# Fitting a helical minibinder to a DUF2089 protein

The target was a DUF2089 domain-containing protein from Planctomycetota.

Target sequence: MDKTQTQRENWLDVLSEEDSAFLKRFLLASGSLKQLAKEYDVSYPTVRARLDRLIEKVQSYEQEHTKSEFERILLATYAEGNLSRETMKVLIRAYQNETAAE

Starting binder, 92 residues: SLKERMRRRIRILREFIRLLGKAIKSFIARVKRLKRKVKALKAEGPTPDNVKEVKRLKKIIKEVKASIKQVKAIKKDKVENHKAQKAELAAQ

Backbone model:
Amino acid sequence: MDKTQTQRENWLDVLSEEDSAFLKRFLLASGSLKQLAKEYDVSYPTVRARLDRLIEKVQSYEQEHTKSEFERILLATYAEGNLSRETMKVLIRAYQNETAAE
Amino acid sequence: SLKERMRRRIRILREFIRLLGKAIKSFIARVKRLKRKVKALKAEGPTPDNVKEVKRLKKIIKEVKASIKQVKAIKKDKVENHKAQKAELAAQ
């Protein structure tokens, strides 16, 4: 399955096959959760909850990917002598505050 | 080699500057969102809970604005450093 390695920066990589099938049906239904609830023979709140869980999964991937890239480049910049330890701490603090609860 | 090390340092510094720009944009967007929330709370009226929340949000806005200033200054410094390192490489 080495062909999937090109997708490590792709949010689609976090989706199971079941997730992907649901997304495809959602798009084919033009975003109609009412139609999708009929297709899956479940209640509207059930389909809504399923969609919300999918959205949360994608959002979590986006947050982790962005954090990892930031940390990698920050540390590389420090290691190359382009960033002081004090400045690195300021940036880490600023980034953590961005993700803190409001 | 020296030139290879210099090119790597320059490439990494460029990526860092790009990320600082992204962070600044994200912080600015957060300030705008918080300001909209403050405006909405004020429109609801000055209940004790709303007054407390407005004060809390204004403190956060002030702190994020301070972070924006710091990151912009760091970015400006690194842009100048990047230019200097490119000139040094070109002189090799």
């Amino acid at each position: 399955m080495d062909k999937t390695q090109t997708q490590r920066e792709n949010w689609l990589d976090v989706l199971s096959e079941e997730d992907s099938a649901f997304l495809k049906r959602f798009l084919l239904a033009s975003g109609s959760l009412k139609q999708l609830a009929k297709e899956y023979d479940v209640s509207y709140p059930t389909v809504r909850a399923r969609l919300d869980r999918l959205i949360e999964k994608v959002q979590s991937y986006e947050q982790e990917h962005t954090k990892s890239e930031f940390e990698r480049i920050l540390l590389a910049t420090y290691a190359e002598g382009n960033l002081s330890r004090e400045t690195m701490k300021v940036l880490i603090r600023a980034y953590q505050n961005e993700t803190a609860a409001e | 080699s020296l030139k290879e090390r210099m090119r790597r340092r320059i490439r990494i510094l460029r990526e860092f500057i790009r990320l600082l720009g992204k962070a600044i944009k994200s912080f600015i967007a957060r300030v705008k969102r918080l300001k909209r929330k403050v405006k909405a709370l004020k429109a609801e009226g000055p209940t004790p809970d709303n007054v407390k929340e407005v004060k809390r949000l204004k403190k956060i806005i002030k702190e994020v604005k301070a972070s924006i200033k710091q990151v912009k200054a760091i970015k400006k410094d690194k842009v100048e450093n990047h230019k200097a390192q490119k000139a040094e490489l070109a002189a090799q």

All structures and binding effects described here were computed, not measured in a laboratory.

The binder laid two helices against the target's C-terminal helices and their connecting loop. On binder helix 1, Arg8 and Arg9 engaged target Glu80, while Ile12, Phe16, Leu19 and Leu20 covered a largely apolar surface including target Phe70, Ile73, Leu74, Thr77 and Leu91. Farther along, binder Ser26, Phe27, Arg30 and Arg33 met the target's acidic end, around Glu98 and Glu102. Helix 2 brought Val71 and Ile74 against target Leu91, and Lys78 to the loop at target Asn82.

Each variant carried mutations in the binder and was compared with the baseline, the best design up to that point.

## 1. p.Phe16Gln/p.Ile74Trp

The first variant was p.Phe16Gln/p.Ile74Trp. Predicted binding was greatly diminished, and the binder could not be placed reliably. Phe16 had touched target Ile73, Leu74, Thr77, Leu83 and Leu91, and Ile74 had touched target Thr87 and Leu91. A polar amide in that greasy patch or a bulky indole beside it could have been responsible.

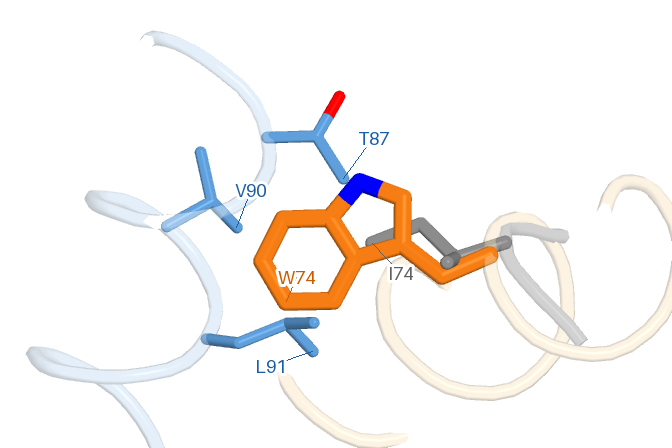
The p.Ile74Trp site near target Thr87, Val90 and Leu91, overlaid on the earlier pose, with the old side chain gray, the new one orange and target residues blue. These views use one predicted model apiece and draw its polar contacts as dashes; only those that persist from model to model count as bonds in the text.

## 2. p.Phe16Met/p.Phe27Leu

All told, p.Phe16Met/p.Phe27Leu was predicted to bind far more weakly, with no dependable pose. Phe27 had rested against target Ala94 and Glu98. Both replacements stayed hydrophobic, so apolar character alone seemed insufficient at one or both sites.

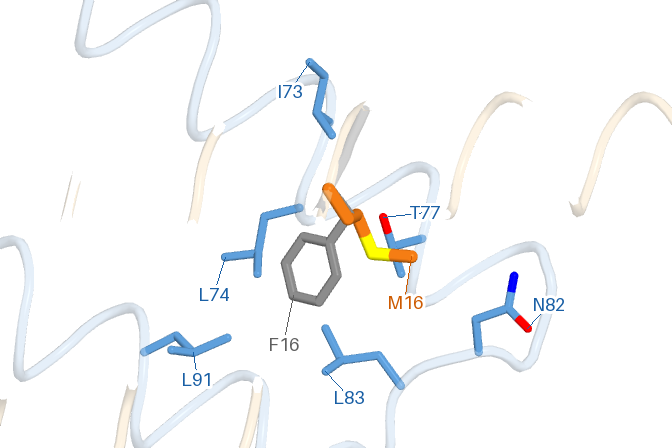
The p.Phe16Met site among target Ile73, Leu74, Thr77, Leu83 and Leu91, overlaid on the earlier pose.

## 3. p.Arg9Lys/p.Phe16Tyr

For modelled binding, p.Arg9Lys/p.Phe16Tyr was severely detrimental, leaving the pose uncertain. Arg9 had hydrogen-bonded to the target's Glu80 backbone and Asn82, a span lysine may struggle to bridge. Tyrosine would also bring a hydroxyl into the apolar patch, and the two effects could not be separated.

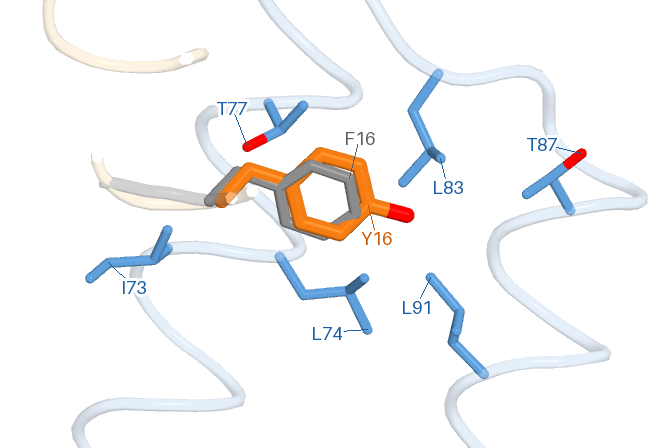
The p.Phe16Tyr site near target Ile73, Leu74, Leu83 and Leu91, overlaid on the earlier pose.

## 4. p.Ile12Asp/p.Leu34Met

The computed effect of p.Ile12Asp/p.Leu34Met was strongly unfavorable, and no clear complex emerged. Ile12 had lain against target Ala76, Thr77 and Glu80, whereas Leu34 had no consistent partner. I suspect the aspartate, which would trade apolar surface for a negative charge beside a target glutamate.

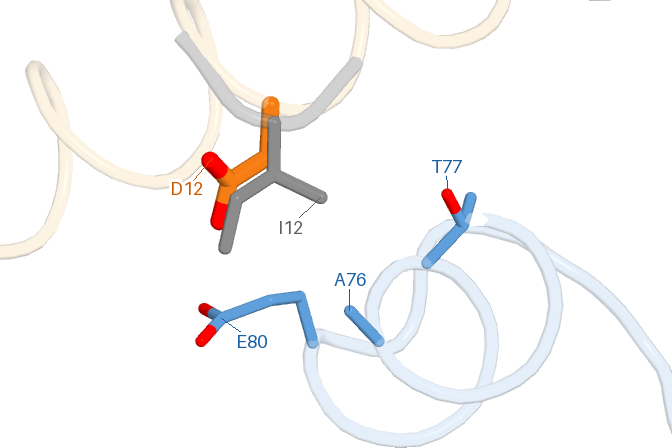
The p.Ile12Asp site beside target Ala76, Thr77 and Glu80.

## 5. p.Ile12Leu/p.Leu20Glu

Relative to the baseline, p.Ile12Leu/p.Leu20Glu seemed to strongly disfavor the modelled complex, which had no trustworthy pose. Leu20 had touched target Leu91, where burying a carboxylate should be costly. That made it hard to judge the milder change at binder position 12.

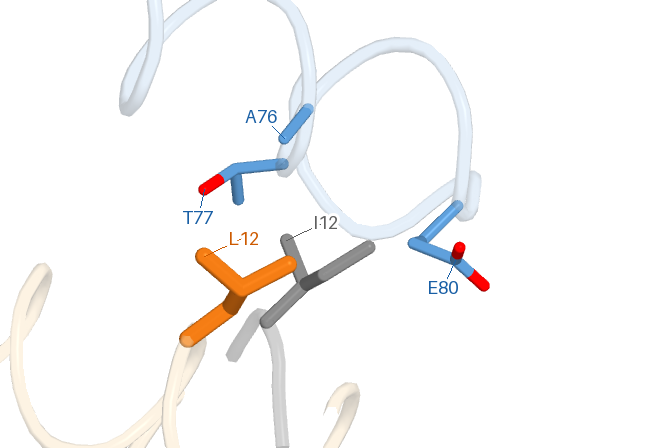
The p.Ile12Leu site beside target Ala76, Thr77 and Glu80.

## 6. p.Lys78Leu

With p.Lys78Leu in place, the binder was predicted to outperform the baseline. Lysine had hydrogen-bonded to the backbone of target Asn82; leucine instead settled against target Leu83. Elsewhere, binder Phe16 reached target Phe70, although Ser26 lost its bond to target Glu98 and Phe27 left target Ala94. Extending the hydrophobic patch was apparently worth more than those losses. This became the baseline.

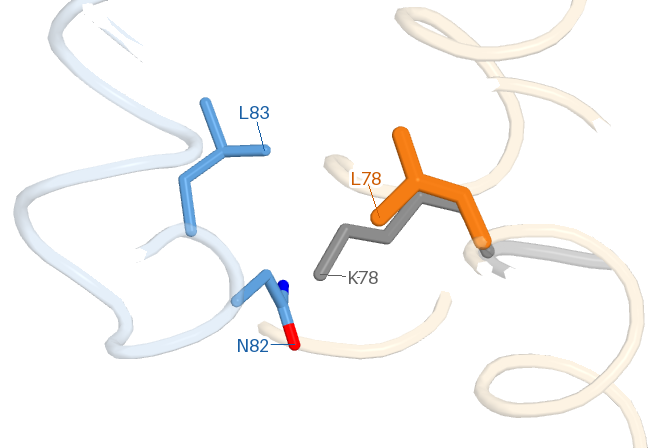
The p.Lys78Leu site beside target Asn82 and Leu83.

## 7. p.Arg18Glu/p.Phe27Tyr

Next came p.Arg18Glu/p.Phe27Tyr, which diminished predicted binding. Arg18 had only grazed target Glu69, and its replacement made no lasting contact. Tyr27 kept the contact with target Glu98, while binder Phe16 lost target Phe70. Reversing a charge near an acidic surface may have hurt, but the contacts did not settle the cause.

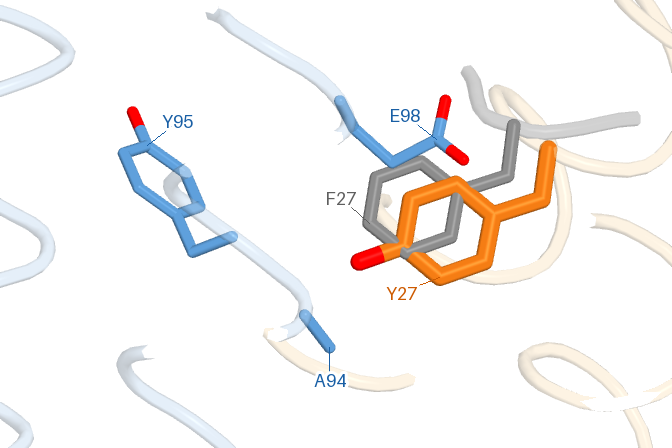
The p.Phe27Tyr site near target Ala94, Tyr95 and Glu98.

## 8. p.Phe16Leu/p.Ala23Leu

Overall, p.Phe16Leu/p.Ala23Leu was expected to bind more strongly. Leu16 kept target Leu74, Thr77 and Leu83 but gave up Phe70, Ile73 and Leu91. Ala23 had touched only target Tyr95, whereas Leu23 also reached Phe70 and Glu98. Binder Ser26 and Phe27 recovered their earlier contacts.

Shrinking one side chain while enlarging another two turns away may have seated the helix more evenly, though neither mutation could be credited alone. Both were carried forward.

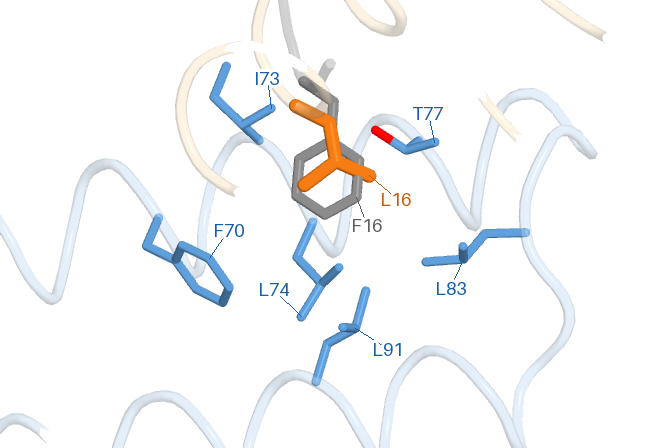
The p.Phe16Leu site among target Phe70, Ile73, Leu74, Thr77, Leu83 and Leu91.

## 9. p.Leu23Met

For predicted binding, p.Leu23Met was roughly neutral. Methionine retained target Phe70 and Tyr95, exchanging Glu98 for Ala94. Binder Arg30 gained a hydrogen bond to the backbone of target Asn97 but lost its salt bridge to Glu98, and binder Val71 left target Leu91. Either long apolar side chain seemed to serve here, and leucine stayed.

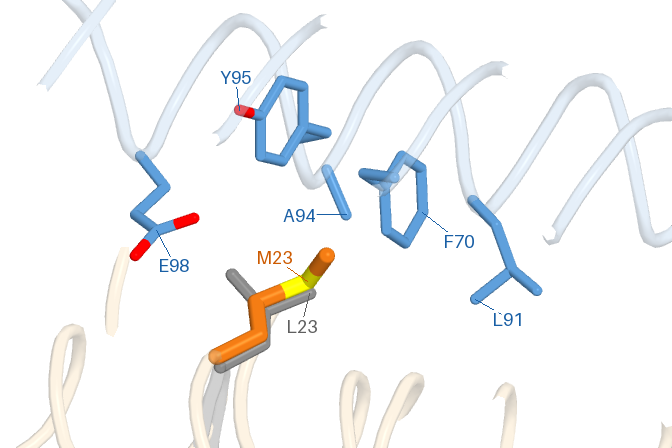
The p.Leu23Met site near target Phe70, Ala94, Tyr95 and Glu98.

## 10. p.Leu13Ile/p.Glu15Asn

The modelled effect of p.Leu13Ile/p.Glu15Asn was very unfavorable. Ile13 still touched target Asn82, and Asn15 still touched target Ile73 while removing a negative charge near target Glu69, so the contacts offered no explanation. Asparagine and isoleucine generally form helices less readily than the residues they replaced, which might have mattered.

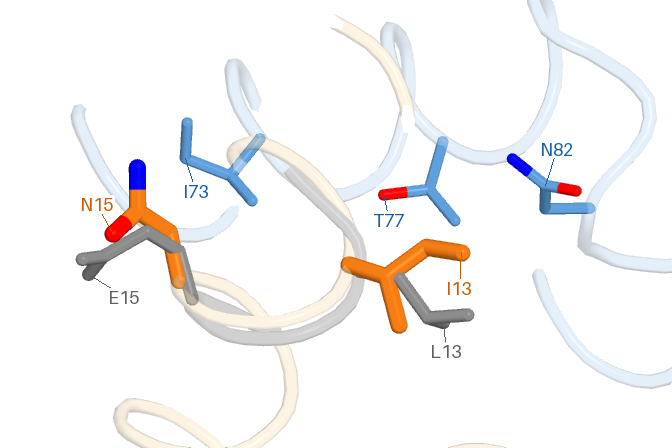
The p.Leu13Ile/p.Glu15Asn sites near target Ile73, Thr77 and Asn82.

## 11. p.Leu16Ile

Compared with the baseline, p.Leu16Ile appeared to disfavor the computed complex heavily. Isoleucine kept target Leu74 and picked up Ile73, but lost Thr77 and Leu83. Binder Arg9 also lost its hydrogen bonds to target Glu80 and Asn82, although binder Asn81 gained one to the latter. Since the side chains are isomers, this pointed to shape: branching close to the backbone probably unsettled the fit against the target's loop.

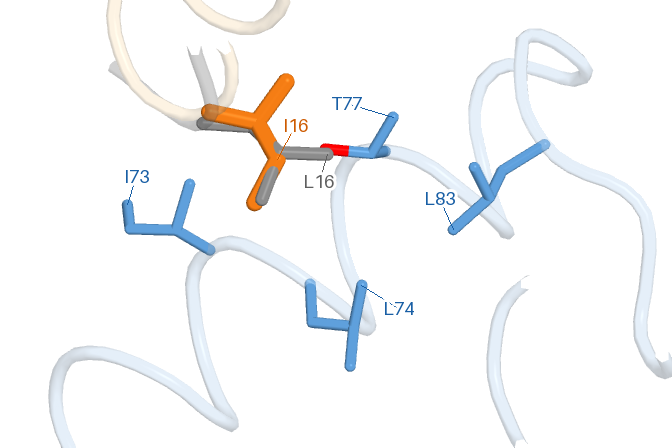
The p.Leu16Ile site among target Ile73, Leu74, Thr77 and Leu83.

## 12. p.Ser26Lys/p.Phe27Met

Carrying p.Ser26Lys/p.Phe27Met, the binder was predicted to surpass the baseline. Ser26 had hydrogen-bonded to target Glu98, while the longer lysine formed a salt bridge with target Glu102. Met27 kept target Glu98 but released Ala94, which binder Leu23 now reached. Added positive charge plausibly suited this acidic end, though the methionine may have contributed too. The pair entered the baseline.

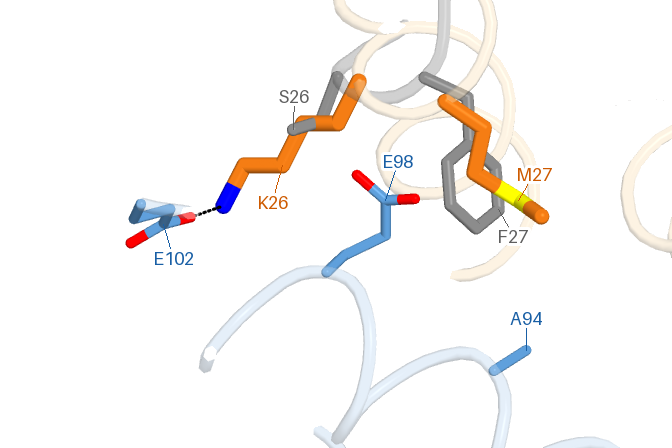
The p.Ser26Lys/p.Phe27Met sites near target Ala94, Glu98 and Glu102.

## 13. p.Arg30Phe

The next mutation was p.Arg30Phe, and modelled binding was reduced by it. Arginine had formed a salt bridge with target Glu98 and touched Ala101; phenylalanine kept only Ala101. Binder Met27 also lost target Glu98, though Lys26 moved against it. An aromatic ring seemed a poor substitute for the charge pair.

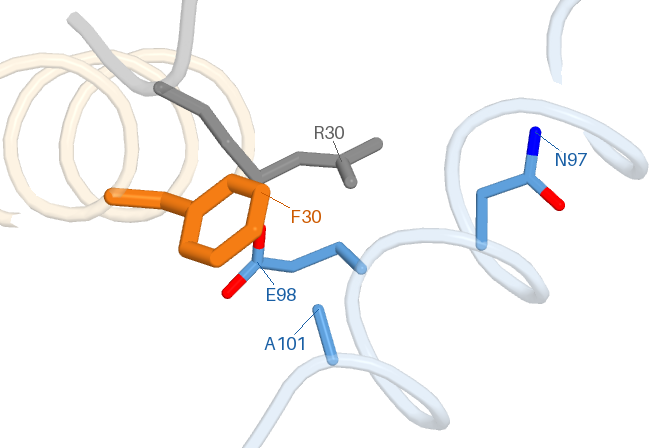
The p.Arg30Phe site near target Asn97, Glu98 and Ala101.

## 14. p.Leu23Gln/p.Arg30Lys

On balance, p.Leu23Gln/p.Arg30Lys was predicted to bind more weakly. Gln23 hydrogen-bonded to the backbone of target Ala94 and kept Tyr95, but lost Phe70 and Glu98. Lys30 replaced the salt bridge with hydrogen bonds to the target backbone at Asn97, Glu98 and Ala100. Binder Arg33 took over target Glu102 from Lys26. The new polar bonds apparently did not repay the lost packing and ion pairing.

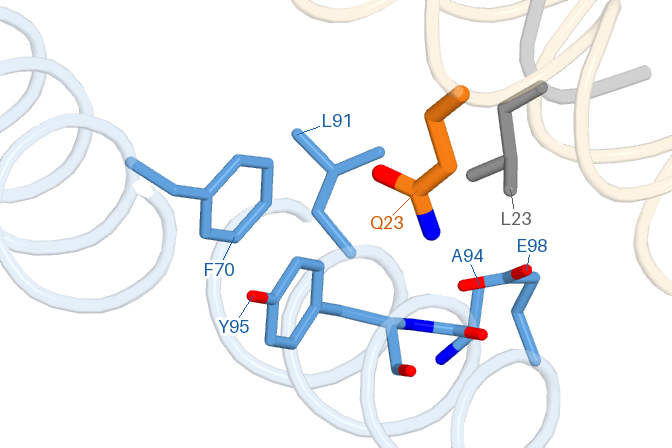
The p.Leu23Gln site near target Phe70, Ala94, Tyr95 and Glu98.

## 15. p.Arg9Tyr/p.Arg30Gln

For computed binding, p.Arg9Tyr/p.Arg30Gln was highly detrimental. Tyr9 still leaned on target Glu80 but lacked arginine's hydrogen bonds, and Gln30 merely brushed target Glu98 and Ala101. Binder Leu13 lost target Asn82, while Leu16 and Leu78 lost target Leu83. Removing an arginine from each end of the interface may have loosened the packing between them.

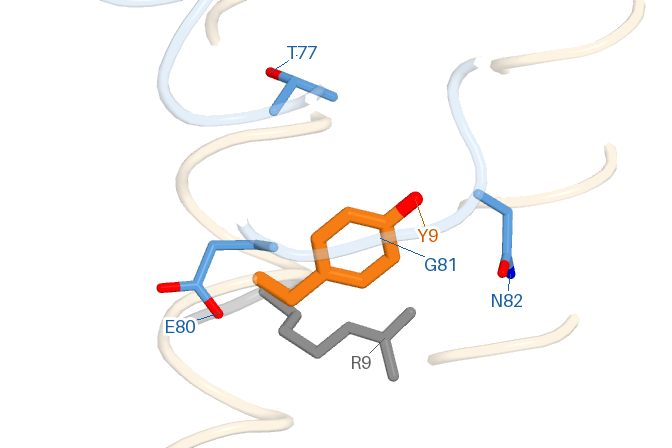
The p.Arg9Tyr site beside target Thr77, Glu80, Gly81 and Asn82.

## 16. p.Leu13Ile/p.Leu16Val

The expected effect of p.Leu13Ile/p.Leu16Val on binding was sharply unfavorable. Ile13 kept target Asn82. Leu16 had by now been touching target Ile73, Leu74, Thr77 and Leu83, but valine reached only Thr77. This fitted the earlier result with a beta-branched residue at 16, although Ile13 had also appeared in a poorly performing variant.

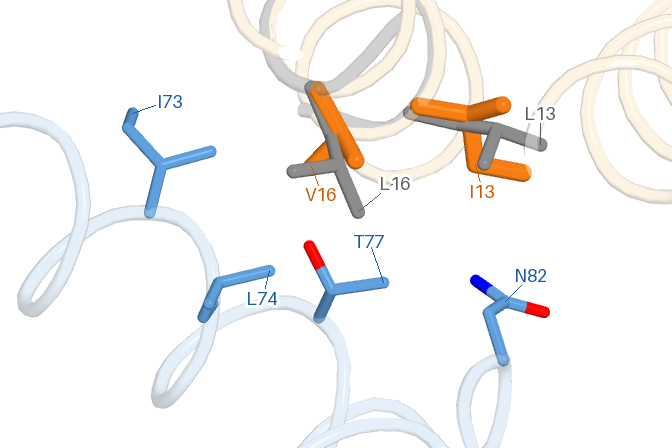
The p.Leu13Ile/p.Leu16Val sites near target Ile73, Leu74, Thr77 and Asn82, with the old binder overlaid on the new pose.

## 17. p.Leu19Phe/p.Leu23Val

Against the baseline, p.Leu19Phe/p.Leu23Val seemed to strongly disfavor complex formation in the model. Phe19 kept target Phe70 but exchanged Glu69 and Ile73 for Thr66 and Tyr95. Val23 only skimmed target Tyr95, losing the rest of leucine's contacts. Binder Arg18 and Lys26 lost their salt bridges as Glu15 and Arg33 gained others, suggesting that the redistributed bulk had shifted the helix.

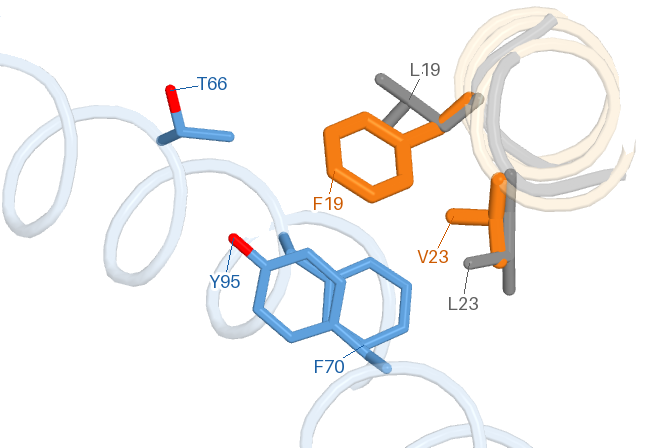
The p.Leu19Phe/p.Leu23Val sites near target Thr66, Phe70 and Tyr95, with the old binder overlaid on the new pose.

## 18. p.Val71Arg/p.Leu78Phe

With p.Val71Arg/p.Leu78Phe, the binder was predicted to fall far below the baseline, and its placement was unresolved. Val71 had touched target Leu91, and Leu78 target Leu83. A long charged side chain against the former or a rigid ring against the latter could have disrupted the fit.

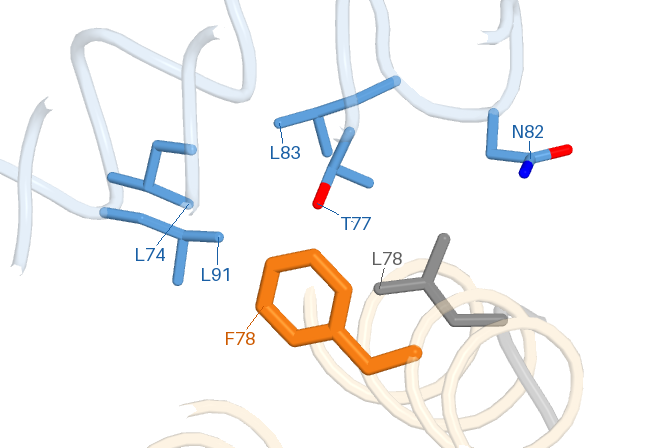
The p.Leu78Phe site near target Leu74, Thr77, Asn82, Leu83 and Leu91.

## The resulting design and what the target wants

The best design was variant 12, which had accumulated p.Phe16Leu/p.Ala23Leu/p.Ser26Lys/p.Phe27Met/p.Lys78Leu. It was predicted to bind far better than the starting design, with a confidently modelled interface.

Final sequence: SLKERMRRRIRILRELIRLLGKLIKKMIARVKRLKRKVKALKAEGPTPDNVKEVKRLKKIIKEVKASIKQVKAIKKDLVENHKAQKAELAAQ

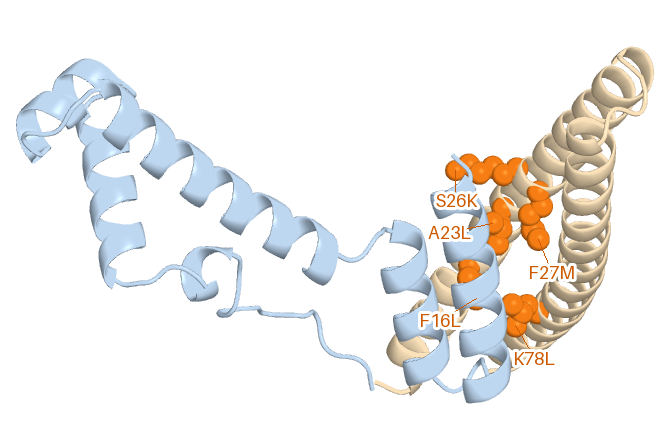
The whole final complex, with the target pale blue, the binder pale orange and side chains that differ from the start as orange spheres.

The predictions favored a well-fitted aliphatic center. Binder position 16 did best as leucine, facing target Ile73, Leu74, Thr77 and Leu83. Position 23 accepted leucine or methionine against target Phe70 and Tyr95, and position 78 preferred leucine to lysine beside target Leu83. Binder Ile12, Leu19, Leu20, Val71 and Ile74 completed this surface, though they were only ever changed in pairs with other mutations.

Around that center, the predictions favored basic side chains facing the target's glutamates: Arg8 and Arg9 at Glu80, Arg18 at Glu69, Arg30 at Glu98, and Lys26, introduced together with Met27, at Glu102. Only Arg30 was probed alone.

The clearest things to avoid were isoleucine at binder position 16 and phenylalanine in place of Arg30. Paired mutations also argued, less directly, against polar, charged or bulkier aromatic substitutions in the apolar center, and against removing the arginine that held the target's loop.